The starting design is an 85-residue helical minibinder, set against a bacterial CoA-binding domain-containing protein so that its first and fourth helices face the target. All structures described here are models, and every effect on binding is a computed estimate that no experiment has tested.

Target sequence: MLDSKTAIEWIKKHKKVAIVGLSPKDDRPSYHVGQFLMAQGFEVTPIHPAHAEILGRPAKASLAQLAPGEIDWLDLFLNPSRLMDLLPEITRLKPGMVWCQLGVVDEEFNRKVEALGVLLVSDRCPKIEWRS

Starting binder sequence: QRRLDVEVASRRLREFKEQFGFIGESTEEIINIFQQSSSQEEFKRRAKKEFGKSSDQFDDFLDMVYNMFKRILRAQEERRRRQQQ

On binder helix 1, Phe16, Gln19 and Phe20 cover a patch formed by the target's Pro29, Leu102, Gly103 and Cys125. Beside them, the binder's Arg12 and Glu18 form salt bridges with the target's Asp123 and Arg131, respectively. Helix 4 meets a charged target loop, placing Gln57 against Asp27 and Asp60 against Arg28. Each mutant carries one substitution in the binder and is compared with the reference, the best design up to that point.

The first substitution, D56E, lengthens a helix 4 aspartate that only grazes the target's Arg28. The D56E form of the binder is predicted to grip the target about as tightly as the starting design, which remains the reference. The glutamate reaches far enough to form salt bridges with Lys25 and Arg28, but exposed ion pairs may gain little over the contacts with water that they replace.

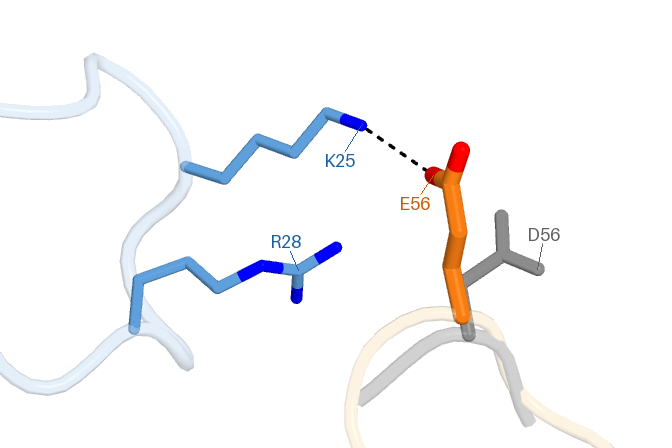
D56E beside the target's Lys25 and Arg28, with the old side chain in gray, the new one in orange and target residues in blue. Only one of the repeated predictions is pictured each time, with dashes for its possible hydrogen bonds; only those that persist from model to model count as bonds in the text.

D56Q replaces the same aspartate, at the fringe of Arg28, with a neutral amide. Introducing it is expected to lower binding, and it is set aside. Glutamine still only brushes Arg28. Since aspartate and glutamate perform alike, the likely loss is the negative charge, which can attract this basic loop even without close contact.

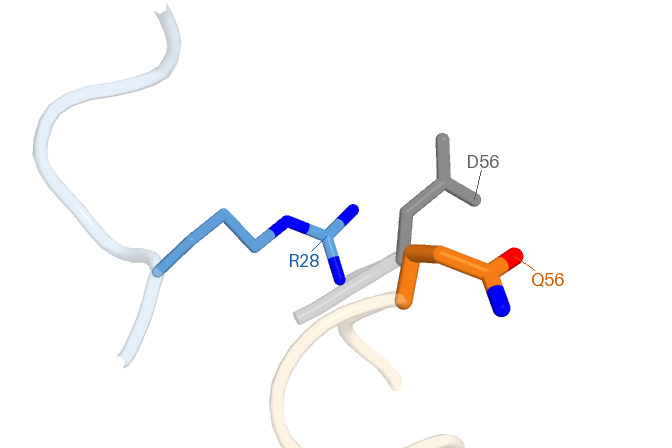
D56Q with the target's Arg28.

Q57N shortens the neighboring glutamine, which rests on the target's Asp27 and hydrogen-bonds to its backbone. Of the two, the reference and the Q57N mutant, the better predicted binder is the mutant, which becomes the new reference. Asn57 preserves the contacts with Asp27 and also lies against Arg28. A more compact side chain may let the helix sit more snugly on this loop.

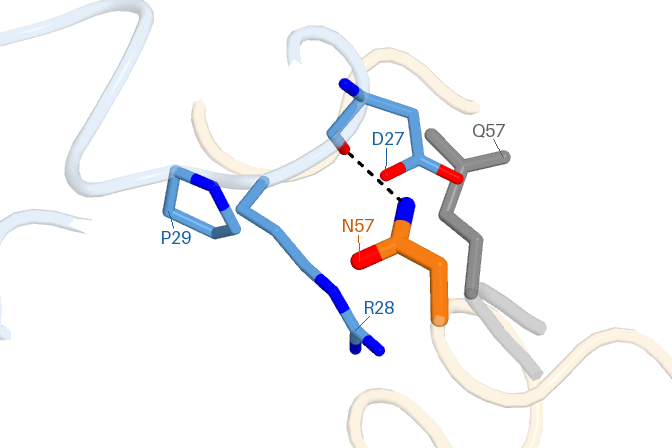
Q57N with the target's Asp27, Arg28 and Pro29.

E7P places a proline early in helix 1, where Glu7 has no lasting contact with the target. The resulting mutant is modeled as neither stronger nor weaker in binding, and the reference stands. Pro7 also stays clear of the target. Proline usually disturbs a helix, but here any distortion may be confined to the end that precedes the binding residues.

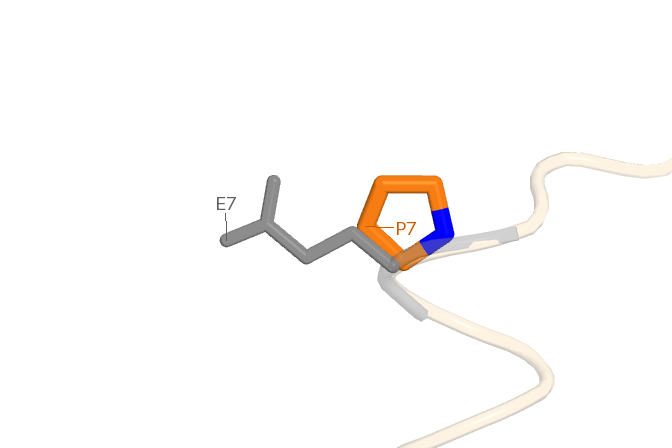
E7P, with no target residue near enough to be drawn.

D56E is next made with Asn57 present, again replacing an aspartate that just reaches the target's Arg28. This form is predicted to hold the target about as tightly as the reference, so Asp56 stays. Glu56 pairs with Lys25 and Arg28 as before and now also leans on Arg28. Once the charge is supplied, extra reach seems to add little.

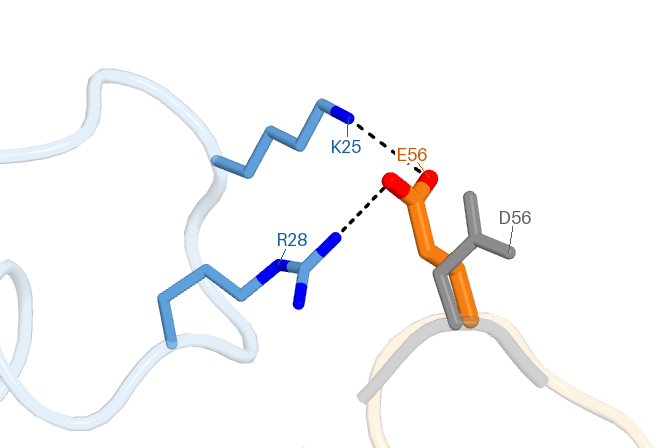
D56E in the Asn57 background, with the target's Lys25 and Arg28.

R80E reverses a charge near the far end of helix 4, where Arg80 makes no persistent target contact. The substitution is expected to leave binding intact, and it is not retained. Glu80 is equally detached, probably too remote for its charge to matter.

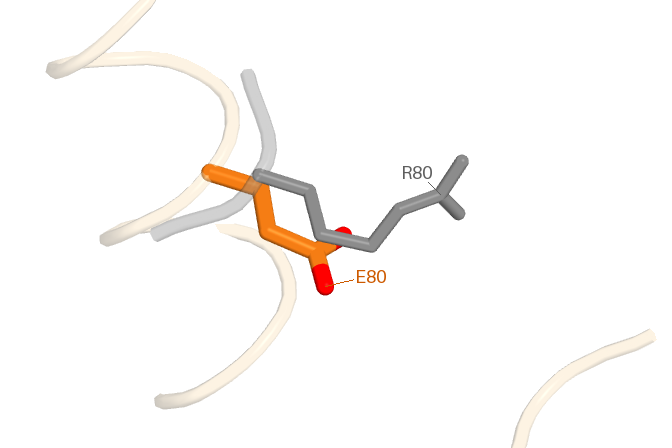
R80E, with no target residue within drawing range.

N57P removes the asparagine that hydrogen-bonds to the backbone of the target's Asp27 and touches both Asp27 and Arg28. Between the reference and this mutant, the prediction favors neither, and Asn57 is kept. Proline retains only its packing against Asp27, so the hydrogen bond appears dispensable. Compactness may be what asparagine and proline share, and proline is often tolerated near the start of a helix.

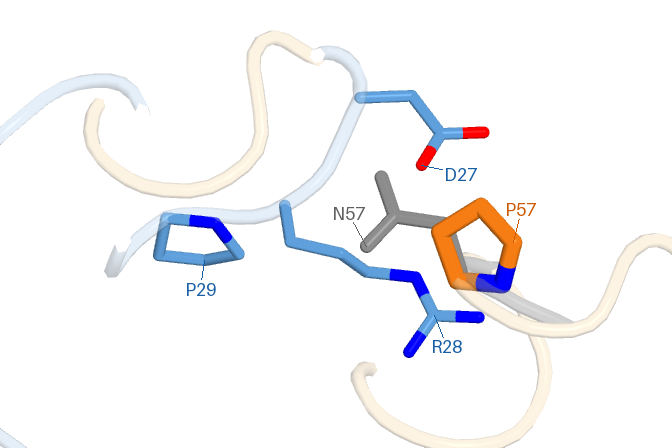
N57P with the target's Asp27, Arg28 and Pro29.

E18R reverses the charge of a helix 1 glutamate that lies on the target's Ile128 and forms a salt bridge with Arg131. The mutant is predicted to be much the weaker binder and is discarded. Arg18 still covers Ile128, but the salt bridge is gone. A positive charge now stands near Arg131, so attraction has probably turned into repulsion.

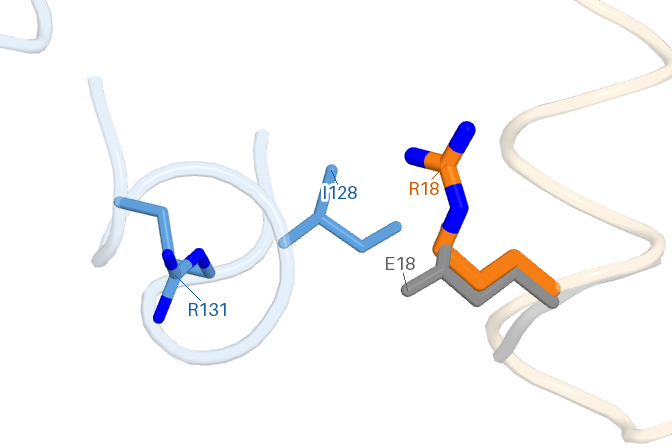
E18R with the target's Ile128 and Arg131.

F16Q exchanges the aromatic ring resting on the target's Leu102 and Gly103 for a flexible polar side chain. The F16Q form is predicted to grip the target far less tightly, and Phe16 stays. The mutant cannot be placed reliably on the target, so its contacts are unknown. Glycine leaves the target backbone exposed, and a flat ring plausibly covers that surface and the adjacent leucine far better than glutamine can.

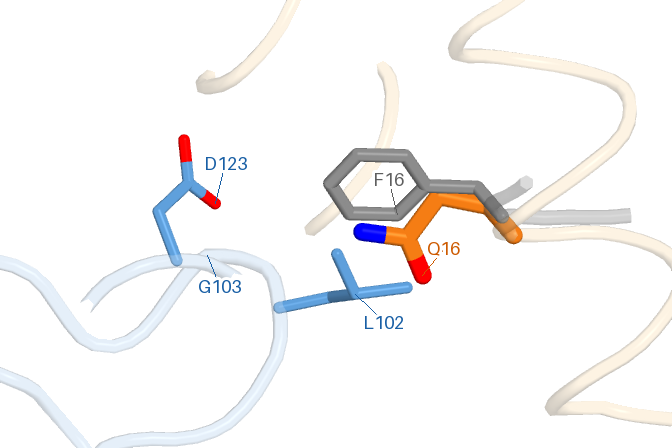
F16Q with the target's Leu102, Gly103 and Asp123.

R12P replaces an arginine that forms a salt bridge with the target's Asp123 while lying close to the like-charged Arg124. Introducing it is expected to lower binding sharply, and the reference is unchanged. Here too the model yields no dependable binding arrangement. Proline removes the charge and may also bend helix 1 within its binding stretch, effects that this mutant cannot separate.

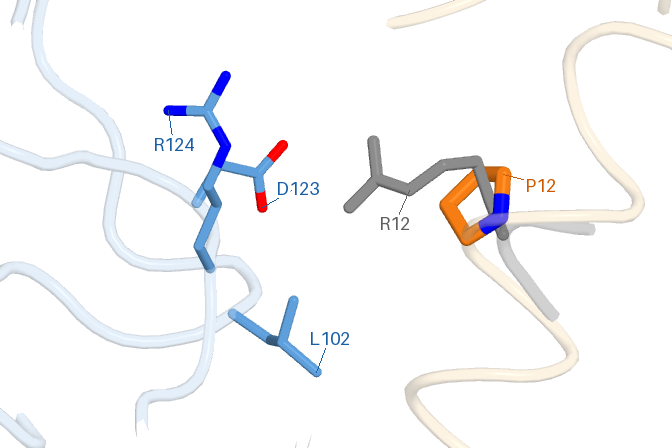
R12P with the target's Leu102, Asp123 and Arg124.

F16Y adds a hydroxyl to the ring that covers the target's Leu102 and Gly103. Of the reference and the mutant, the mutant is the better computed binder, and the substitution is carried forward alongside Q57N. Tyr16 maintains the packing and forms hydrogen bonds with the Gly103 backbone and with Asp123, although elsewhere Asn57 stops resting on Asp27. Taken with F16Q, this suggests that polarity helps here when it comes on a ring that still covers the surface.

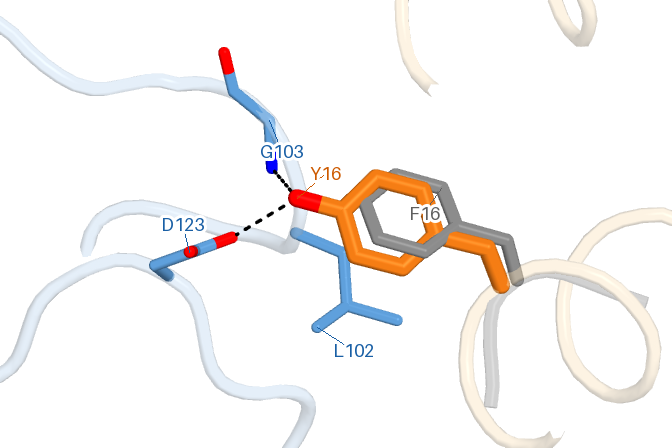
F16Y with the target's Leu102, Gly103 and Asp123.

R71F alters a helix 4 arginine that, in the current reference, lies against the target's Val105 and forms a salt bridge with Asp123. This mutant is a far weaker binder in the prediction and is dropped. Phe71 makes no lasting target contact, and packing gained by the binder's Gln19 on Cys125 and Asn57 on Asp27 does not compensate. Arginine probably suits the site because its long stem can cover the valine while its tip reaches the aspartate.

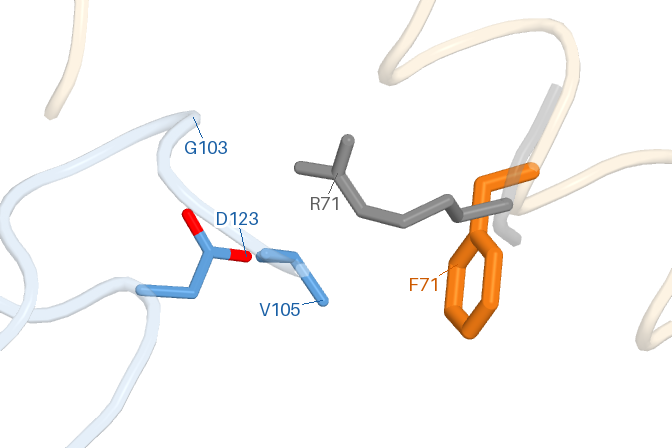
R71F with the target's Gly103, Val105 and Asp123.

Q19L makes a helix 1 position nonpolar, replacing a glutamine that touches the target's Pro29 and Leu102 and hydrogen-bonds to Gln101. The Q19L form is modeled to bind about as tightly as the reference, which keeps its place. Leu19 contacts the same proline and leucine but gives up the hydrogen bond. Either that bond contributes little or the more hydrophobic contact offsets its loss.

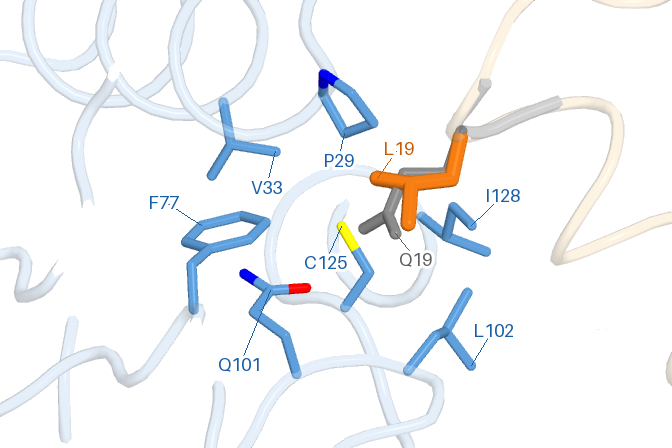
Q19L among the target's Pro29, Gln101, Leu102, Cys125 and nearby residues.

N32R adds a positive charge to helix 2, where Asn32 does not steadily engage the target. It is expected to leave binding essentially as it was and is not adopted. Arg32 finds no regular partner on the target either, consistent with a position outside the interface.

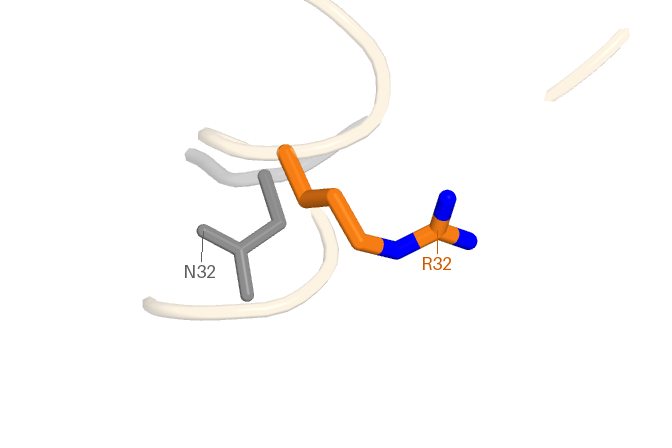
N32R, with no target residue close enough to appear.

E18W puts a bulky, neutral ring in place of the glutamate that contacts the target's Ile128 and pairs with Arg131. In this comparison the better predicted binder is the reference, so Glu18 remains. Trp18 lies against Lys127 and Ile128, and the binder's Gln19 gains contact with Cys125, but the salt bridge is lost. Added packing apparently cannot replace the ion pair. The penalty is milder than for E18R, as would follow if removing the charge costs less than reversing it.

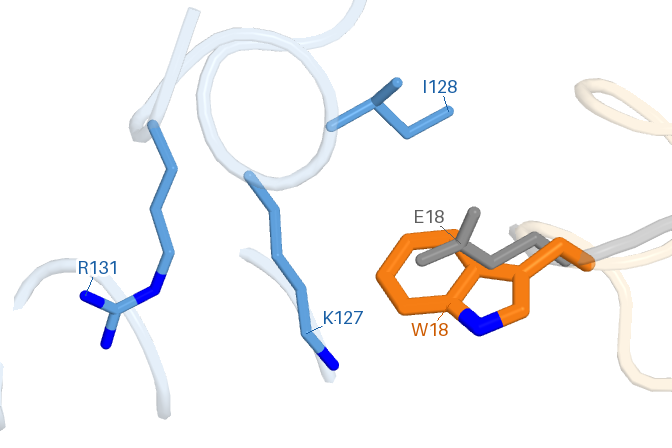
E18W with the target's Lys127, Ile128 and Arg131.

R12E reverses the charge of Arg12, which in this reference hydrogen-bonds to the backbone of the target's Asp123 as well as pairing with its side chain, still near Arg124. The mutant is computed to be much the weaker binder and is rejected. Glu12 loses these bonds and brings a negative charge close to Asp123, while the binder's Asn57 regains its packing on Asp27. Because glutamate is comfortable in a helix, the result suggests that pairing with Asp123 matters in itself, and that its loss may also have contributed in R12P.

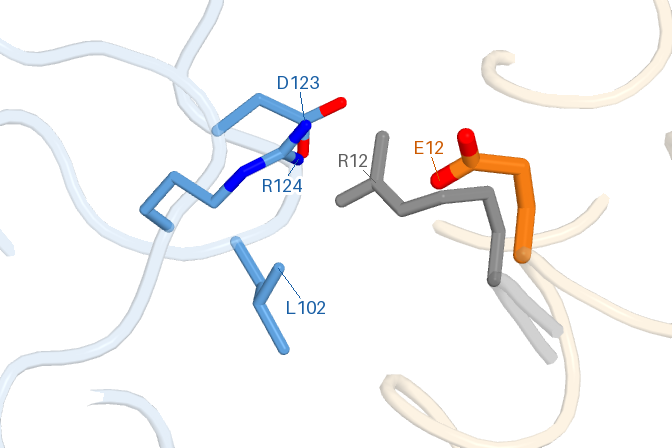
R12E with the target's Leu102, Asp123 and Arg124.

Q19H introduces an imidazole ring where Gln19 meets the target's Pro29 and Leu102 and hydrogen-bonds to Gln101. The Q19H form is predicted to grip the target more tightly, and it becomes the reference. His19 lacks the hydrogen bond but fits against Pro29, Leu102 and Cys125, and Asn57 again rests on Asp27. Leucine also gave up the bond, without reaching Cys125 or improving the prediction, so the flat ring may simply fill this site better.

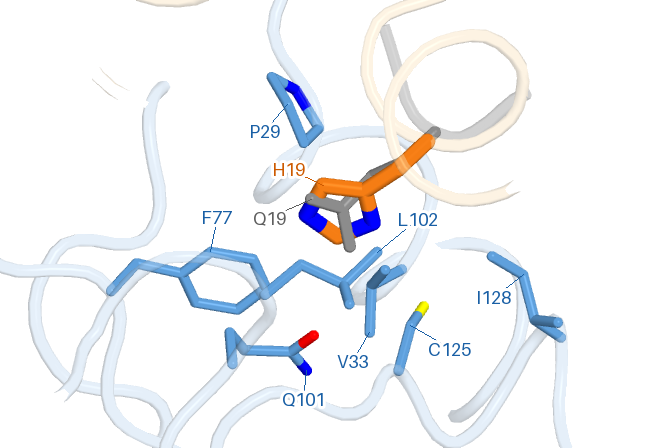
Q19H among the target's Pro29, Gln101, Leu102, Cys125 and nearby residues.

The best design overall combines Q57N, F16Y and Q19H. It is predicted to bind far better than the starting design, and its interface is modeled with confidence.

Final binder sequence: QRRLDVEVASRRLREYKEHFGFIGESTEEIINIFQQSSSQEEFKRRAKKEFGKSSDNFDDFLDMVYNMFKRILRAQEERRRRQQQ

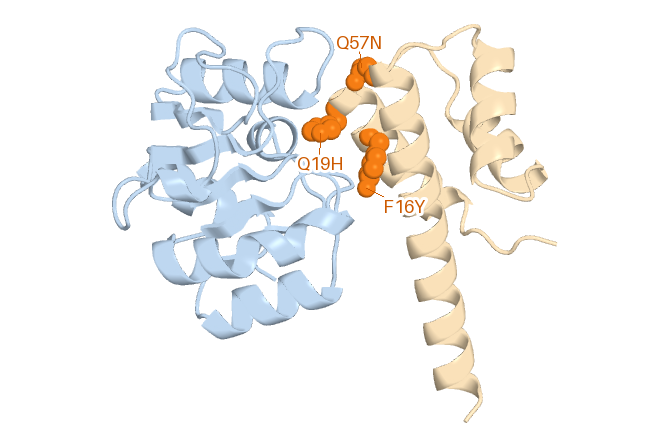
The final complex, with the target in pale blue, the binder in pale orange and the side chains that differ from the start as orange spheres.

For this target, the predictions favor a binder that lays flat rings on the central patch and matches the charges around it. Binder position 16 does best with tyrosine, which covers the target's Leu102 and Gly103 and bonds to the Gly103 backbone and Asp123. Position 19 does best with histidine against Pro29, Leu102 and Cys125. The binder's Phe20 and Met64 add contact with Pro29 and Gly103, respectively, though neither was varied. Arginines at binder positions 12 and 71 are favored for the target's Asp123, and glutamate at 18 for Arg131. Facing the target loop from Lys25 to Arg28, the preference is for either acidic residue at 56 and a compact one at 57, with the unvaried Asp60 also pairing with Arg28.

The predictions argue against reversing the charges at 12 or 18, trading the salt bridges at 18 or 71 for aromatic bulk, neutralizing 56, replacing the ring at 16 with a flexible polar chain, or putting proline in the binding stretch of helix 1. The substitutions tried away from the interface, at 7, 32 and 80, make little difference to predicted binding.